Fitting a helical minibinder to the strands and loops of an OsmC family peroxiredoxin

The problem at this site is that greasy and polar chemistry sit side by side. The target, an OsmC family peroxiredoxin from Nitrososphaerota, presents strands that mix leucine and valine with hydroxyl and charged groups, beside a largely polar loop. A binder has to cover the hydrocarbon without stranding polar groups away from water.

The target sequence is: MRNKLLTSTSAKHQGMKVKVEQVHDKLLLALNGDSQTILMGWGEDNKIGFKPMEAVLACLAGCSMVDVVEIIRKMRRSIERFFVEVSGERVDDYPRVFSKVKLTYVVYSRDLKPEELEKAVRLSMERYCSVAAMLRRGGVEITFSQEVRSS

The starting 90-residue minibinder is: DELSREERRRIFTRGAPILLRRLRELRRAVAETDETLYLLAQRLIGYLARAQRAYNRGEDRRLLEEIFFFILDVYGGMMARYERARRARQ

Computed backbone of the complex, before any changes:
């Protein structure tokens, strides 16, 4: 079936590698070493791909959420539902980098206390999240808030 | 914008099952030869199947029709890539 195309593991052994290929006008397919994919694209006709700058926001949230989940697990607390909303503002001049990014963490839990979520988010955003660190070193103002909801 | 609502509905309803079959055929045809087309076909099959189900429930039909037409255009490019590779092996 796909044996020749899927048996390579060299990307994992040589660190983190991705390939991004243009697969159609304004449509990009990113692949990793395990044949997992992300669709990206641009323009008004692109109906199914994230714009690259949207993917940056998604990666920021995702990188942080991994930290938060692991920290809450170590606190022996439950997570019933978890989402993060992310928005960003971009400068007018090229390159049009993000100037400000805001994250809102929402956790549904029967036993997590608000101060515990705040601690987990702060540890992620200030110590562990590589994407947040990279953006801050680039001058991006990152703000965040969090809320624990009952199920 | 020159197609009526009824015309777009008919094109989607009749066309989506056909396009799904064509995408699955292409996915099989490239499974050993073109990982990019294989994986792209797999993603488009997923999008289109979900779009078809949402369409039947009456959700945001205009957007779902636009998604169908976009995927149809992408399929045309995928076929062109597939045909070029097939001819090059001769």
């Amino acid at each position: 079936m796909r044996n020749k195309l899927l048996t390579s593991t060299s990307a994992k052994h040589q660190g983190m590698k991705v390939k991004v290929e243009q697969v159609h006008d304004k449509l990009l397919l990113a692949l990793n070493g395990d044949s997992q994919t992300i669709l990206m694209g641009w323009g008004e006709d692109n109906k199914i791909g994230f714009k690259p700058m949207e993917a940056v926001l998604a990666c920021l949230a995702g990188c942080s959420m991994v930290d938060v989940v692991e920290i809450i697990r170590k606190m022996r607390r439950s997570i019933e539902r978890f989402f993060v909303e992310v928005s960003g503002e971009r400068v007018d001049d090229y390159p049009r980098v993000f100037s400000k990014v805001k994250l809102t963490y929402v956790v549904y839990s029967r036993d997590l206390k608000p101060e515990e979520l705040e601690k987990a988010v702060r540890l992620s955003m200030e110590r562990y999240c590589s994407v947040a660190a990279m953006l801050r070193r680039g001058g991006v103002e990152i703000t965040f808030s969090q809320e624990v909801r009952s199920s | 914008d020159e197609l009526s609502r009824e015309e777009r509905r008919r094109i989607f309803t009749r066309g989506a099952p056909i396009l799904l079959r064509r995408l699955r055929e292409l996915r099989r045809a490239v499974a050993e030869t073109d990982e990019t087309l294989y994986l792209l076909a797999q993603r488009l099959i997923g999008y289109l199947a979900r779009a078809q189900r949402a369409y039947n429930r009456g959700e945001d039909r205009r957007l779902l029709e636009e998604i169908f037409f976009f995927i149809l255009d992408v399929y045309g490019g995928m076929m062109a890539r597939y045909e070029r590779a097939r001819r090059a092996r001769q």

All structures and binding effects here are computed, and none has been tested experimentally. The binder meets the target through helices 2 and 3, and each variant is made from the best design so far, the parent.

F70Q changes a helix 3 phenylalanine that lies against target loop residues D45, N46, K47 and I48. Here is the call: predicted binding is up, and this becomes the parent. Glutamine still touches N46 and I48 and hydrogen bonds to the backbone of K47 and I48. Its amide probably satisfies groups that a ring can only cover, although neighboring contacts also shift.

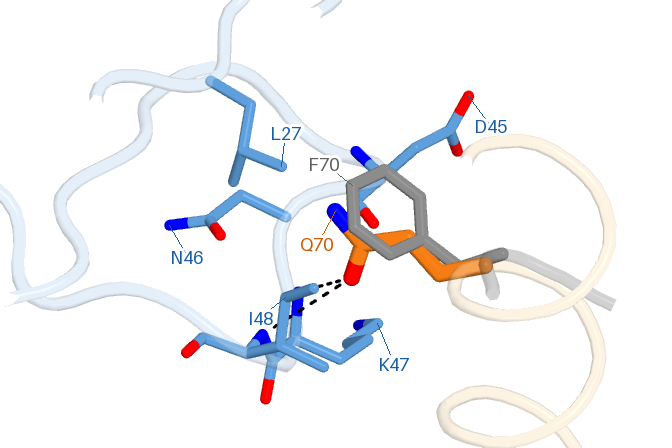
F70Q, with the old side chain gray, the new one orange, and target L27, D45, N46, K47 and I48 blue. Dashes in these pictures mark polar contacts in a single prediction; a bond that most other predictions lack is treated as absent in the text.

L39S/I67Y alters a helix 2 leucine touching target L31, S35 and T37, and a helix 3 isoleucine touching target K47 and I48. The binder is now expected to bind less readily, so the parent stays. The variant cannot be placed reliably on the target. Serine may remove useful packing, tyrosine may crowd the loop, or both.

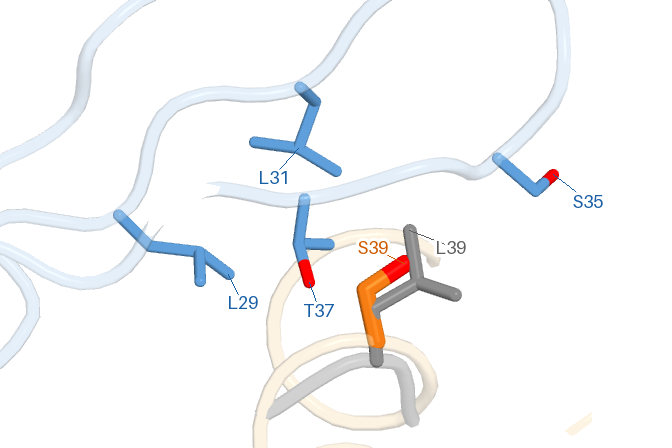
L39S beside target L29, L31, S35 and T37.

E35N shortens a helix 2 glutamate that hydrogen bonds to target S35. Relative to the parent, modeled binding is about unchanged, and E35 stays. Asparagine only grazes target N3 and S35, which suggests that the hydrogen bond is worth little.

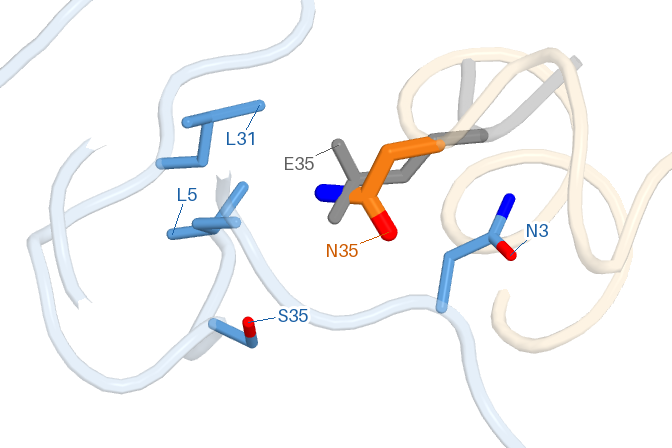
E35N with target N3, L5, L31 and S35.

L63I swaps a helix 3 leucine that just brushes target K47. The call is that predicted binding stays roughly flat, and the substitution is dropped. Isoleucine makes no lasting target contact, and there was probably little to lose.

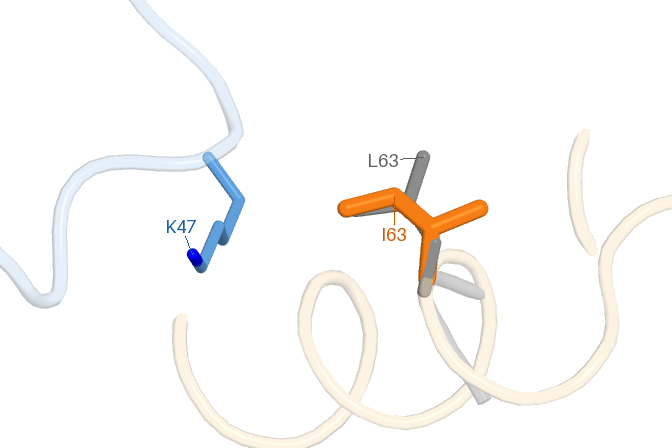
L63I near target K47.

R43E/L66 chemistry is next on both helices, with the pair R43E/E66L. On helix 2, R43 touches target T37 and L39 and hydrogen bonds to T37, including its backbone; on helix 3, E66 forms a salt bridge with target K47. With this pair, the binder is predicted to bind more readily, and both carry forward. E43 still touches and hydrogen bonds to T37, while L66 rests against K47 without a charge pair. Leucine may suit lysine's hydrocarbon stem, and exposed salt bridges often earn little, but either substitution could be responsible.

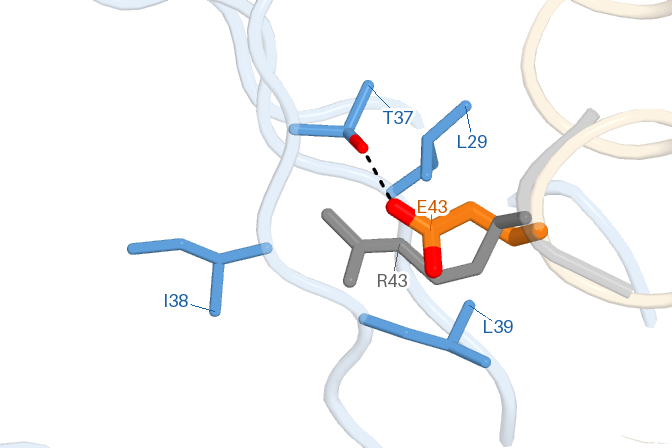
R43E with target L29, T37, I38 and L39.

L63D puts an acid in place of the leucine skimming target K47. Against the parent, computed binding remains about the same, so L63 stays. Aspartate forms a salt bridge with K47 as contacts shift elsewhere. The attraction may only repay the cost of stripping water from the charges.

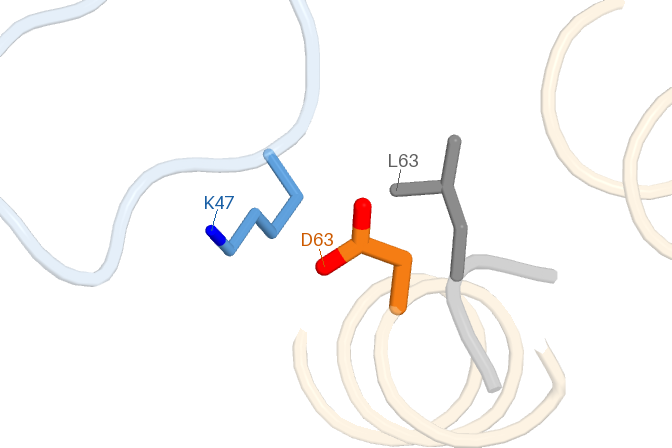
L63D near target K47.

L64N replaces a helix 3 leucine that has no persistent contact with the target. Here the call is that predicted binding rises, and N64 is kept. Asparagine makes no steady contact either, though binder E35 now touches target L31 and binder Y47 touches target L39. The effect may be indirect; the position's own contacts do not explain it.

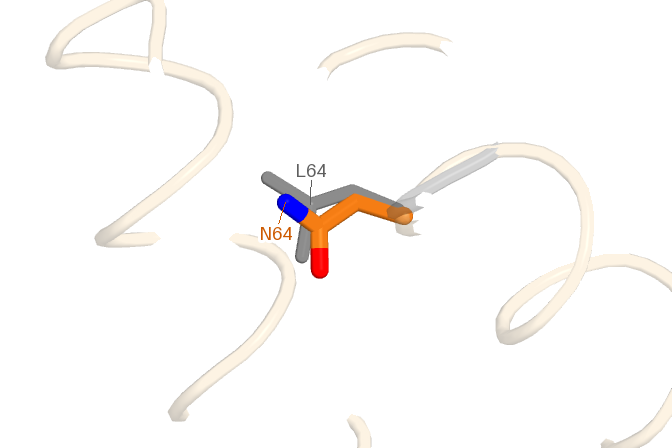
L64N, with no target residue close enough to draw.

Q70H replaces the glutamine that touches target N46 and I48 and bonds to the loop backbone. The binder is now expected to bind far less readily, and Q70 stays. No dependable bound arrangement emerges. Histidine is polar too, but its rigid ring plausibly cannot reproduce the reach and hydrogen bond geometry of the amide.

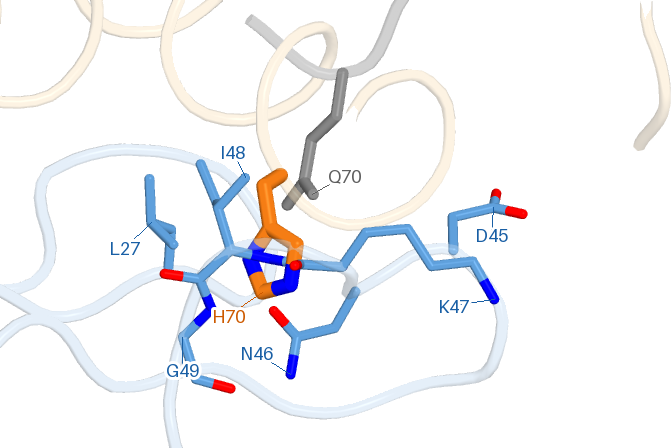
Q70H laid onto the parent's pose, with target L27 and D45 through G49.

E35Q removes the charge from the glutamate touching target L31 and hydrogen bonding to target S35. Relative to the parent, predicted binding is essentially unchanged, and E35 is retained. Glutamine makes the same contacts. Together with E35N, this suggests that neither charge nor exact length matters much here.

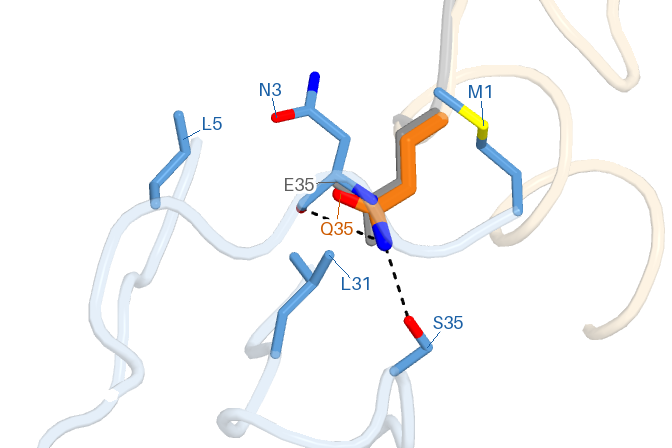
E35Q with target M1, N3, L5, L31 and S35.

D73Y exchanges a helix 3 aspartate that hydrogen bonds to target H24. The call for this one is that modeled binding is down, so D73 stays. Tyrosine leans against H24 but loses the hydrogen bond. That histidine apparently prefers a compact polar partner to ring contact alone.

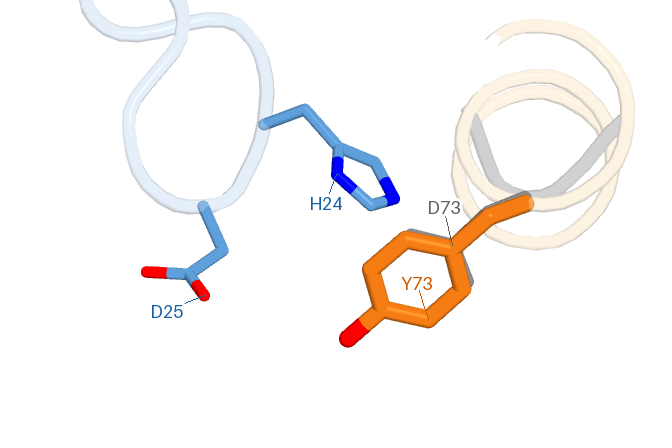
D73Y beside target H24 and D25.

Y47I changes a helix 2 tyrosine that contacts target L39 and I48 and hydrogen bonds to the I48 backbone. With it, the binder is predicted to bind more readily, giving a new parent. Isoleucine keeps only the packing against I48, and binder Q70 loses touch with target N46. A compact aliphatic group may fit more comfortably, but the contacts alone do not account for the gain.

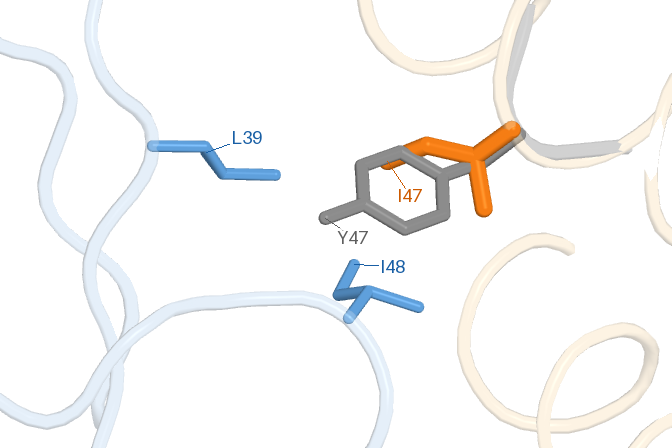
Y47I with target L39 and I48.

E43Q/L66E neutralizes the glutamate that touches and hydrogen bonds to target T37, and returns the leucine lying on target K47 to glutamate. Compared with the parent, computed binding deteriorates, and neither is kept. Q43 holds the hydrogen bond but loses the packing, while E66 regains its salt bridge. Restoring that charge pair is evidently not enough, though the loss could come from either position.

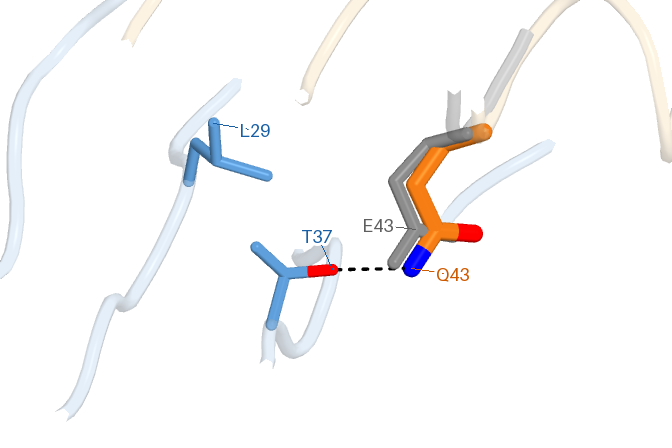
E43Q, from E43Q/L66E, with target L29 and T37.

V74S puts a hydroxyl where a helix 3 valine nestles against target H24 and L27. Here is the call: predicted binding is sharply down, and V74 stays. Serine still reaches H24 but no longer L27. The likely cost is lost hydrophobic contact, compounded by a polar group in a greasy spot.

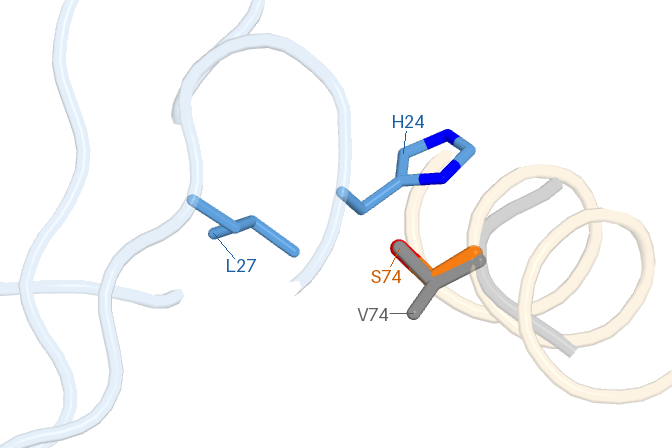
V74S beside target H24 and L27.

E43Q/L66H again changes the glutamate on target T37 and the leucine on target K47. The binder is expected to bind less readily, so the parent stands. Q43 again bonds to T37 without packing, and H66 touches K47. The shared E43Q is a suspect in both pairs, but both also remove L66, so the cause remains open.

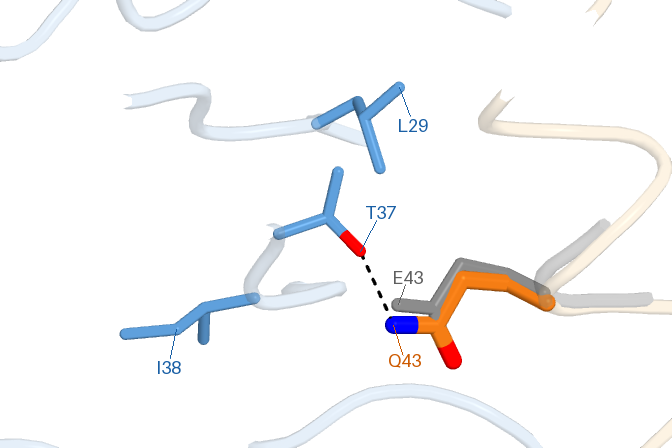
E43Q, from E43Q/L66H, with target L29, T37 and I38.

T36I replaces a helix 2 threonine that touches and hydrogen bonds to target E21. Relative to the parent, modeled binding improves, and I36 is kept. Isoleucine gives up the hydrogen bond, stays against E21 and reaches target L31, while binder Q70 regains target N46. The added hydrophobic contact probably outweighs a bond that water can replace.

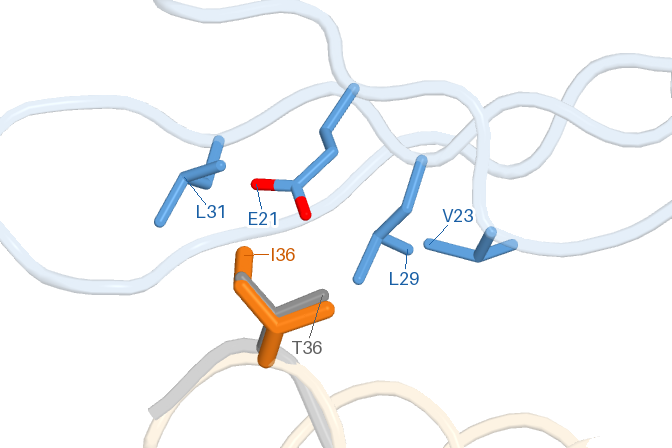
T36I with target E21, V23, L29 and L31.

The best design overall is T36I/R43E/Y47I/L64N/E66L/F70Q. It is predicted to bind far better than the starting design, with a confidently modeled interface.

Its sequence is: DELSREERRRIFTRGAPILLRRLRELRRAVAETDEILYLLAQELIGILARAQRAYNRGEDRRLNELIFFQILDVYGGMMARYERARRARQ

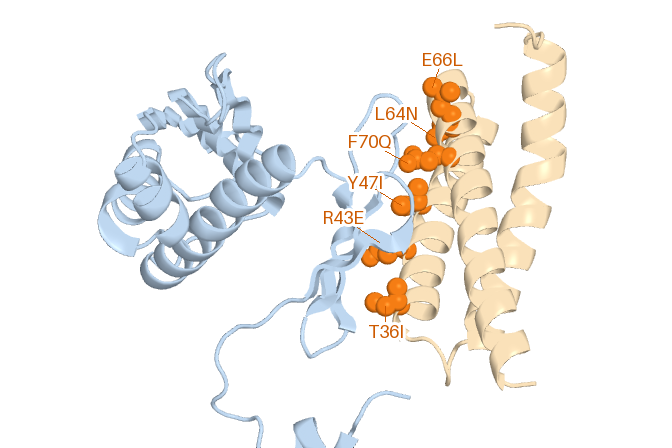
The final complex, with the target pale blue, the binder pale orange, and side chains that differ from the start as orange spheres.

Over the target's strands, the predictions favor aliphatic side chains: binder V74 against target H24 and L27, binder I36 reaching target L31, and probably binder L39, which was changed only alongside I67. Along the target's K47 and I48, they favor binder I47 and are compatible with L66 and I67.

The favored polar groups are specific ones: glutamine at binder position 70 for the loop backbone, and aspartate at 73 for target H24. Binder E43, on target T37, is supported only in combination with L66. Binder positions 35 and 63 tolerate the substitutions tried, and asparagine is preferred to leucine at 64 despite lying off the interface. The predictions argue against serine at 74, the rings tried at 70 and 73, and counting on a salt bridge to target K47 to strengthen binding.